# Editing a minibinder against a bacterial glycosyltransferase domain

The target is a bacterial glycosyltransferase subfamily 4-like N-terminal domain-containing protein.

Target sequence: MKKVLFTSHTANFCKFNRPFMRWFREQGWQVDYACACEEEVYDYDNLYKISFARVPWSKDNIKAYKDLKKILDENYYDIIHTHTPMGSVITRLAARNTRKKGTKVIYTAHGLHFFKGAPLKNWLMYYPMEKWMSKYTDCLVLINEEDYQNCIKRHFKAGKIEKIDGVGVDLNRFECL

Starting binder: SKKRRYEMKLKEELKKLTREALEFGYDPEEFYQNMLIAFEYADYKEERKIFVEAYKEVKEERK

Here is the predicted structure of the unmutated complex.
Amino acid sequence: MKKVLFTSHTANFCKFNRPFMRWFREQGWQVDYACACEEEVYDYDNLYKISFARVPWSKDNIKAYKDLKKILDENYYDIIHTHTPMGSVITRLAARNTRKKGTKVIYTAHGLHFFKGAPLKNWLMYYPMEKWMSKYTDCLVLINEEDYQNCIKRHFKAGKIEKIDGVGVDLNRFECL
Amino acid sequence: SKKRRYEMKLKEELKKLTREALEFGYDPEEFYQNMLIAFEYADYKEERKIFVEAYKEVKEERK
Repeated sequence: MKKVLFTSHTANFCKFNRPFMRWFREQGWQVDYACACEEEVYDYDNLYKISFARVPWSKDNIKAYKDLKKILDENYYDIIHTHTPMGSVITRLAARNTRKKGTKVIYTAHGLHFFKGAPLKNWLMYYPMEKWMSKYTDCLVLINEEDYQNCIKRHFKAGKIEKIDGVGVDLNRFECL
Repeated sequence: SKKRRYEMKLKEELKKLTREALEFGYDPEEFYQNMLIAFEYADYKEERKIFVEAYKEVKEERK
């Protein structure tokens, strides 16, 4: 039986993920979710509470990393689909070893913090982080053209870089699943 | 002297950011280069010079 793990900082992304989660379950996959569990999540087989911190480079995320690493060591996932900046950093770091065993990591960015006209702080805090994490990403999914072009032009290292139109939306166009 | 205070505060924030990134496991050379690129794309060339000094000081702290 194939397994997929969804991760995000909060369960609010369950609305975005729910059509994907339902589709995987209909295909006979085990569908798990990891988040801070602030709200109820639907259409999952297992739910894990992971205390993701909101601040980039925060030591508070060490516990989140250890807990997620343990889940990934005890459970092989064929696909990990991660969301939110810090949730995805912790997820992609924790998944480094399982990627070597065949796991595919998909990160969907819901708007990058660095773009033309963005504050210097956004560039300094998020650009190095996302560029580094791109090496641990099999498919990077962007939701708008500017973010997509930025990742292409700046040579992000993800295995594939894809664009989809809008949020919570037309899943027929999501080719990397 | 507002400029001098700004530069001193920025340098301390950049040192803090550098310490945190390296402590998190970011390869020092990759971090340095990606930070230089970030300053370049954001068009902050003078602040980049302050970062070069901040990075150097953090590297000395870690010896």

All structures and outcomes described here are predicted by computation, and none has been measured in a laboratory.

## The helices and connecting loop near target Trp57 and Pro128

The first step, Phe24→Asn + Ile37→Tyr + Tyr44→Val, is strongly disfavored by the calculation relative to the starting binder, which remains the incumbent. Originally, binder Phe24 in helix 1 lies against target Trp57 and Leu93, binder Ile37 in helix 2 meets target Tyr127, and binder Tyr44, in a loop, rests on target Leu120. The variant cannot be placed reliably on the target. A polar amide may suit the hydrophobic patch poorly, but its effect cannot be separated from the others.

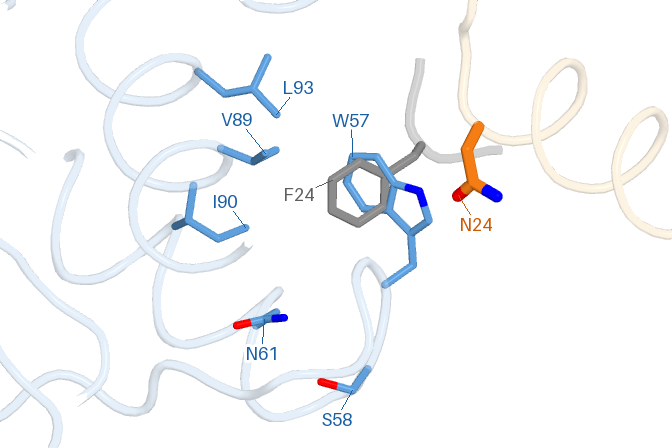
Phe24→Asn near target Trp57, Val89 and Leu93, with the old side chain gray, the new one orange and target residues blue. These views use one predicted model apiece and draw its polar contacts as dashes; a bond that most other predictions lack is treated as absent in the text.

Lys2→Glu + Glu20→Ala + Tyr26→Met is also strongly disfavored. Binder Lys2 has no persistent partner, whereas binder Glu20 leans on target Trp57. Binder Tyr26, in the loop between helices 1 and 2, touches target Trp57, Pro128 and Trp132 and hydrogen-bonds to the Pro128 backbone. No dependable complex emerges, and the edits at these contacting positions are the likelier causes.

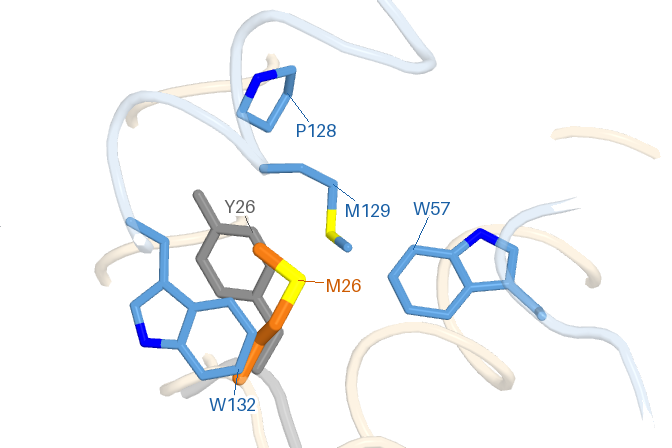
Tyr26→Met beside target Trp57, Pro128 and Trp132.

The calculation heavily disfavors Asn34→Leu. In the incumbent, this helix 2 asparagine sits against target Pro128 and Lys131. With leucine, the binder is modelled in a different arrangement, with the new side chain meeting target Phe16, Phe20 and Ile164. The polar amide may help specify the original site, while leucine makes another greasy surface competitive.

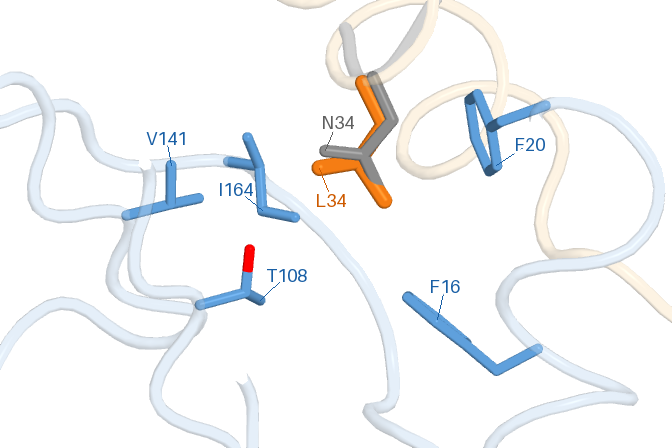
Asn34→Leu near target Phe16, Phe20 and Ile164, with the old binder superimposed on the new pose.

Tyr26→Gln, made alone, is disfavored by a large margin and leaves the binder's placement uncertain. Glutamine can donate a hydrogen bond, but it lacks the ring that lies among target Trp57, Pro128 and Trp132. That packing seems to matter, at least in the starting sequence.

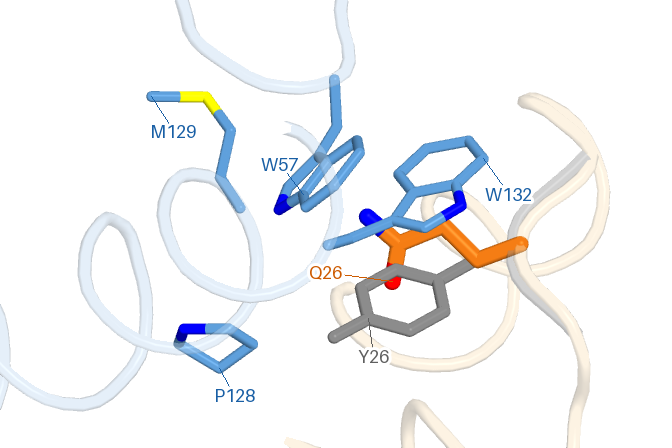
Tyr26→Gln overlaid on the earlier pose, near target Trp57, Pro128 and Trp132.

Next comes Glu23→Asp + Phe24→Met + Tyr26→Met, which the calculation strongly disfavors. It shortens the binder acid that forms a salt bridge with target Lys59 and removes the binder rings adjoining target Trp57. The variant has no credible docking, and the loss cannot be assigned to any one edit.

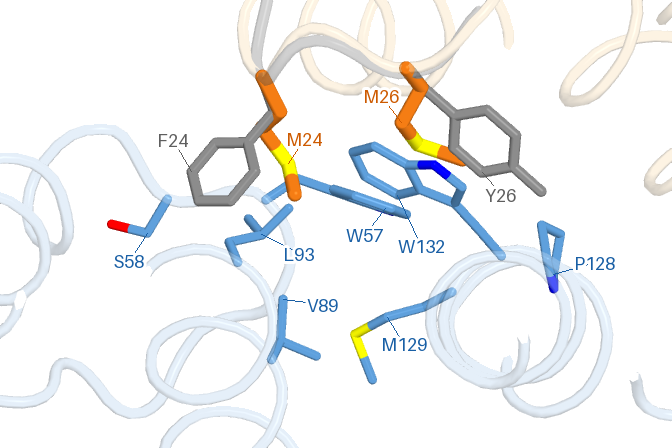
Tyr26→Met and Phe24→Met overlaid on the earlier pose, near target Trp57, Leu93 and Trp132.

## Helix 2 and the loop near target Leu120

Tyr44→His is strongly favored by the calculation, and the variant becomes the incumbent. Histidine keeps the loop's contact with target Leu120 using a smaller ring. Nearby, binder Tyr41 gains target Tyr127 and binder Ala42 gains target Leu120, while binder Leu17 loses target Trp57. The smaller ring may let the end of helix 2 settle closer to the target.

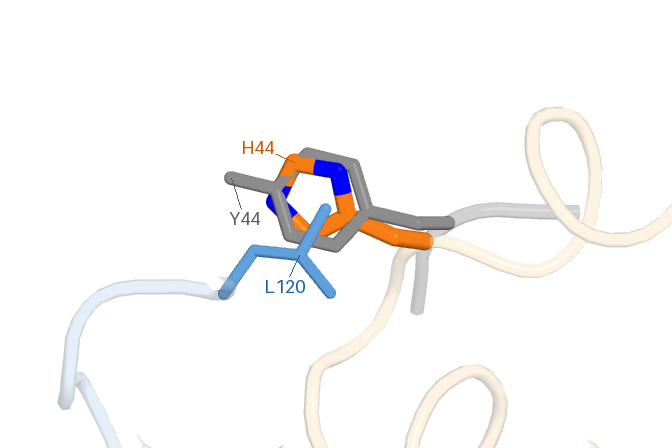
Tyr44→His beside target Leu120.

Against this incumbent, Glu23→Asp + Asn34→Phe + Phe39→Ile is strongly disfavored, with no trustworthy placement. Binder Glu23 by now lacks a steady partner, which points toward the helix 2 edits. One puts a bulky ring beside target Pro128 and Lys131, and the other removes a ring from target Leu120 and Leu124. Either could disturb the fit.

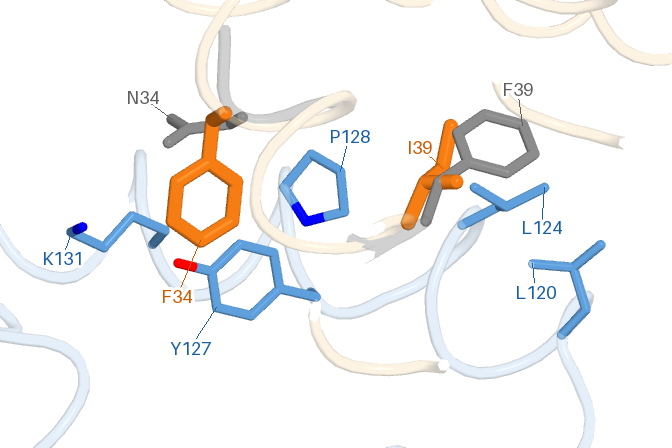
Asn34→Phe and Phe39→Ile overlaid on the earlier pose, near target Leu120, Leu124, Pro128 and Lys131.

The calculation also sharply disfavors Leu17→Asp + Phe24→Met + Ala42→Gln. In the incumbent, binder Leu17 touches target Leu124, binder Phe24 covers target Trp57 and Leu93, and binder Ala42 fits against target Leu120 and Trp123. Burying a charge at position 17 or crowding position 42 could be costly, but the variant's structure is too uncertain to tell.

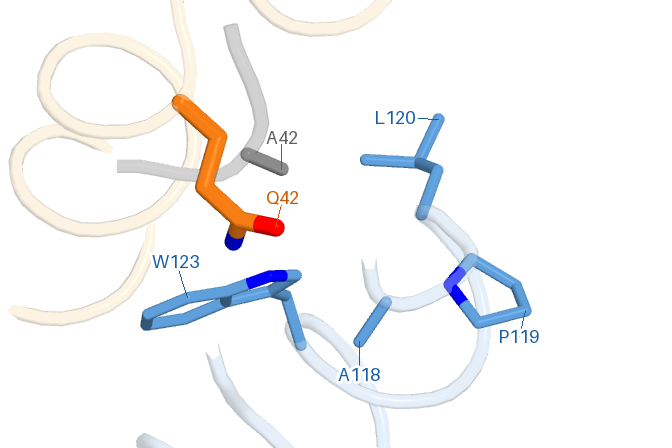
Ala42→Gln overlaid on the earlier pose, near target Pro119, Leu120 and Trp123.

Asn34→Leu recurs, now alongside His44, and is again strongly disfavored. This time no arrangement is convincing. The repeat supports the inference that the site beside target Pro128 and Lys131 suits a small polar residue better than a hydrophobic one.

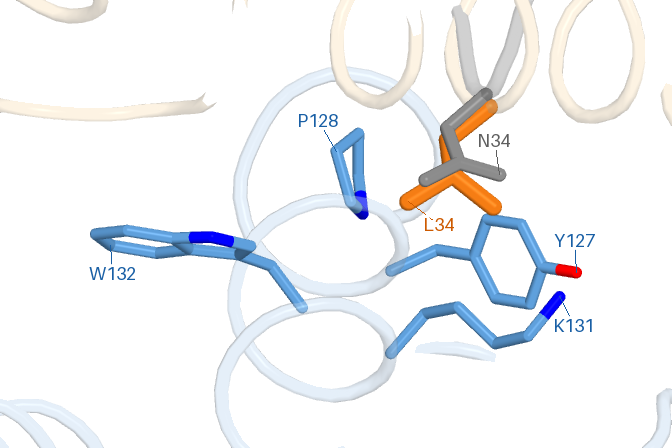
Asn34→Leu near target Tyr127, Pro128 and Lys131.

Ala42→Phe is disfavored, though less severely. The ring keeps alanine's partners, target Leu120 and Trp123, and adds target Pro119. Binder Phe24, Asn34 and Ile37 gain target Trp132, Tyr127 and Arg154, respectively, while binder Tyr41 loses target Tyr127. The bulk may shift the helix, so added contacts need not mean a better fit.

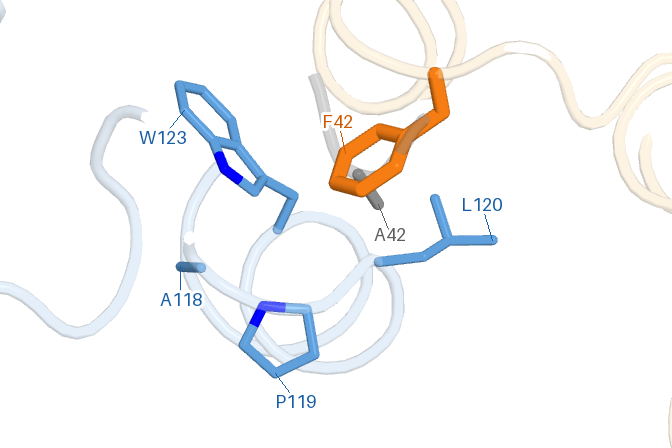
Ala42→Phe near target Pro119, Leu120 and Trp123, with the old binder superimposed on the new pose.

## The target helix around Tyr127 and Trp132

The calculation favors Glu13→Leu + Phe24→Met + Ile37→Glu, and all three edits join His44 in the incumbent. Binder position 13, previously without a steady partner, now grazes target Lys121. Binder Met24 lies on target Trp132, whereas phenylalanine met target Trp57 and Leu93. Binder Glu37 retains isoleucine's packing against target Tyr127, adds a hydrogen bond to it, and forms a salt bridge with target Lys131. Binder Leu14 and Leu17 also gain target Leu124 and Met125, respectively. The new polar bonds and the repacking of helix 1 are both plausible contributors, but this step isolates neither.

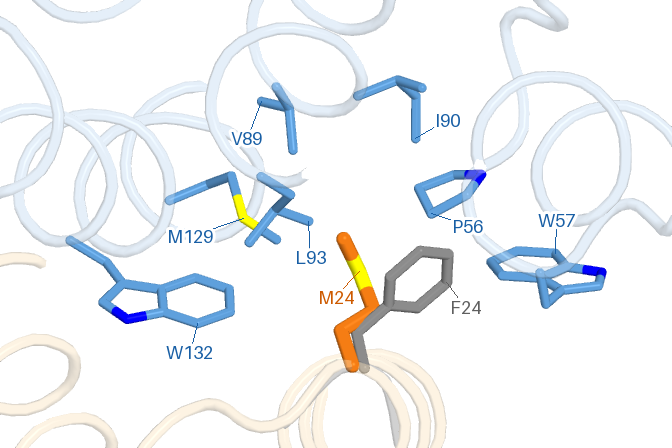
Phe24→Met among target Trp57, Leu93, Met129 and Trp132.

Tyr26→Ala is neither favored nor disfavored, and the incumbent keeps tyrosine. Alanine still touches target Trp132 but gives up the packing and backbone hydrogen bond at target Pro128. Binder Ala38 picks up that proline, while binder Ala42 loses target Leu120. The contrast with glutamine could mean that the edited interface depends less on the ring, or that a small residue fits where a longer polar one does not.

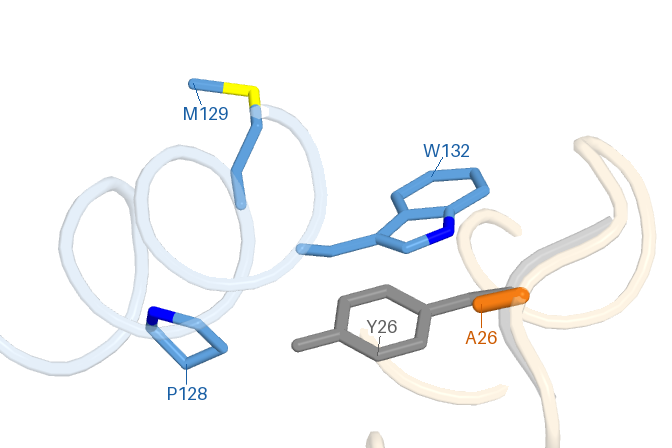
Tyr26→Ala beside target Pro128, Met129 and Trp132.

The calculation is similarly indifferent to Leu14→Asp + Met35→Ala + Ala38→Val, which is not retained. Binder Asp14 only skims target Leu124, and binder Ala35 keeps just a trace of methionine's contact with target Pro128 while leaving Leu124. Binder Val38 adds that leucine to alanine's partners, target Trp123 and Tyr127. Elsewhere, binder Glu47 gains target Leu120, while binder Asn34, Tyr41 and Ala42 lose target Pro128, Tyr127 and Leu120, respectively. Valine may partly fill the space that methionine vacates.

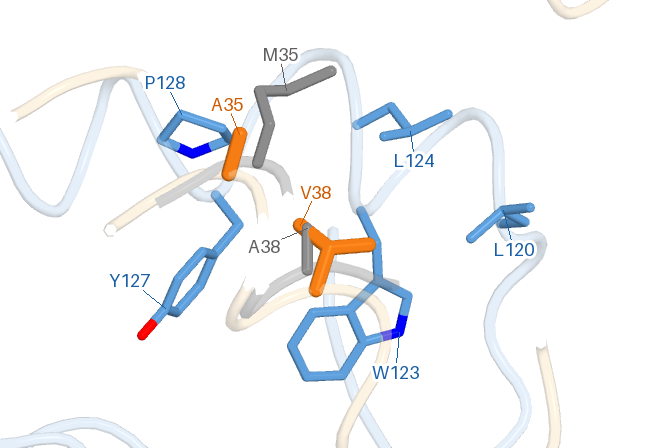
Ala38→Val and Met35→Ala near target Trp123, Leu124, Tyr127 and Pro128.

Glu20→Ile + Tyr26→Phe + Ala38→Phe is strongly disfavored and yields no reliable complex. The edits change a neighbor of target Trp57, remove the hydroxyl that can bond to the target Pro128 backbone, and put a ring where a methyl group meets target Trp123 and Tyr127. Because alanine at binder position 26 loses that bond without evident cost, crowding at position 38 is a likelier explanation, though unproven.

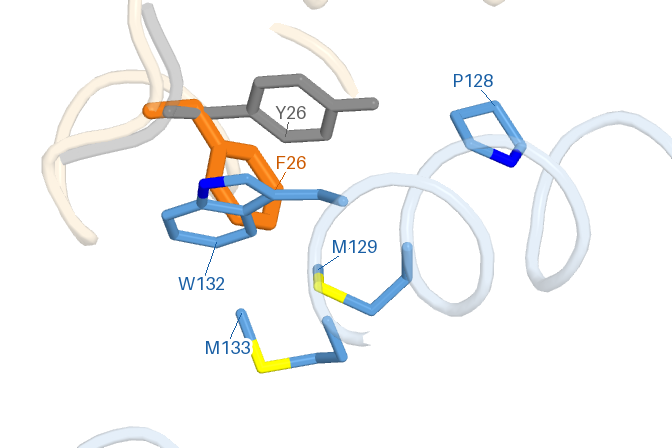
Tyr26→Phe overlaid on the earlier pose, near target Pro128, Met129 and Trp132.

Ala38→Asp by itself is heavily disfavored by the calculation, and the binder no longer has a well-defined position. Alanine nestles against target Trp123 and Tyr127, where a carboxylate would probably shed water without finding a compensating charge. Aspartate is also a poorer helix former.

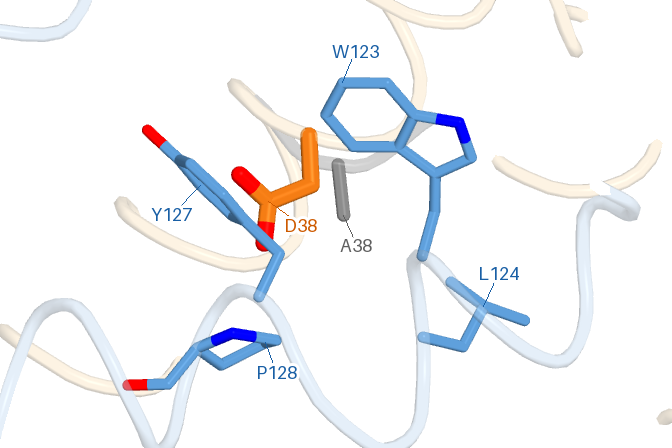
Ala38→Asp overlaid on the earlier pose, near target Trp123, Leu124 and Tyr127.

With Glu37→Asn, the calculation shows no clear preference, so glutamate stays. Asparagine only brushes target Tyr127, forfeiting the hydrogen bond there and the salt bridge to target Lys131, and binder Ala38 also loses Tyr127. Those polar bonds therefore appear dispensable, which cautions against crediting them with the earlier gain.

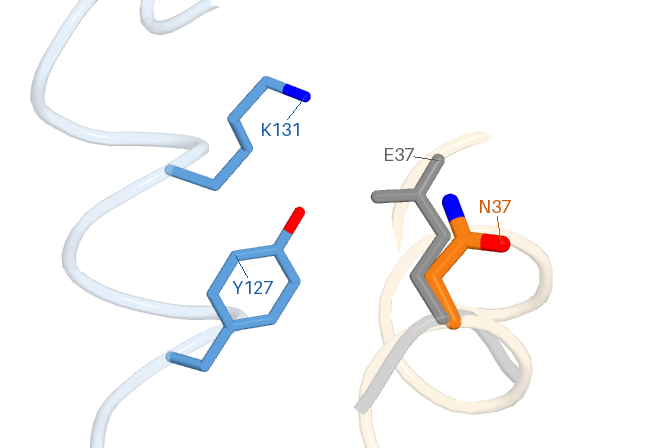
Glu37→Asn beside target Tyr127 and Lys131.

Gly25→Asn is essentially neutral and is not carried forward. Either residue makes only glancing contact with target Trp132 from the binder's connecting loop. Asparagine can often adopt the turn conformations of glycine, which may explain the tolerance.

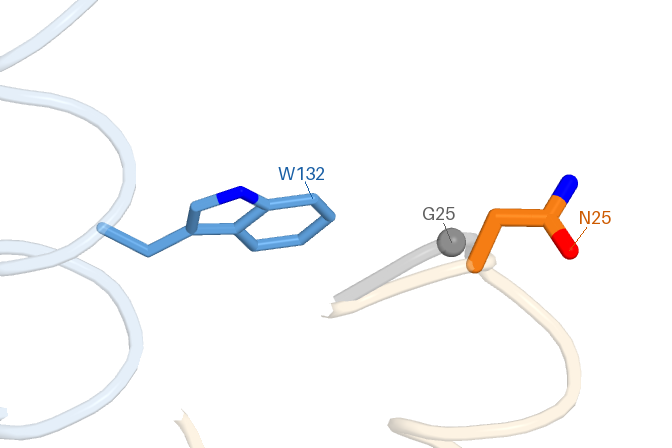
Gly25→Asn near target Trp132.

## The interface as a whole

The best design carries Glu13→Leu + Phe24→Met + Ile37→Glu + Tyr44→His. The calculation strongly favors it over the start and predicts its interface with confidence.

Final binder: SKKRRYEMKLKELLKKLTREALEMGYDPEEFYQNMLEAFEYADHKEERKIFVEAYKEVKEERK

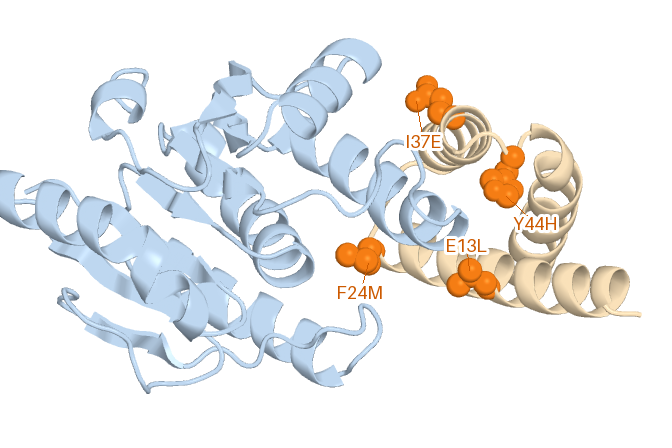
The final complex, with the target pale blue, the binder pale orange and the side chains that differ from the start as orange spheres.

The predictions favor a largely hydrophobic binder face along the target's helical surface from Leu120 to Trp132. Binder Leu10, Leu14, Leu17, Met35 and Phe39 cover target Leu120, Leu124 and Met125, while binder Tyr41 meets target Trp123, Tyr127 and Arg154. Binder Met24, Tyr26 and Phe31 cover target Pro128 and Trp132, flanked by binder Glu20 on target Trp57 and a salt bridge from binder Glu30 to target Lys135. Many of these positions are never tested individually.

The clearest predicted preferences in the binder are histidine over tyrosine at 44, polar asparagine over leucine at 34, a small uncharged residue at 38, and alanine over phenylalanine at 42. Position 37 accepts glutamate or asparagine. Position 26 tolerates alanine in the final sequence, although glutamine is strongly disfavored in the starting one. The calculation argues against hydrophobic replacements at 34, an acid at 38 and added bulk at 42, even when that bulk brings new contacts.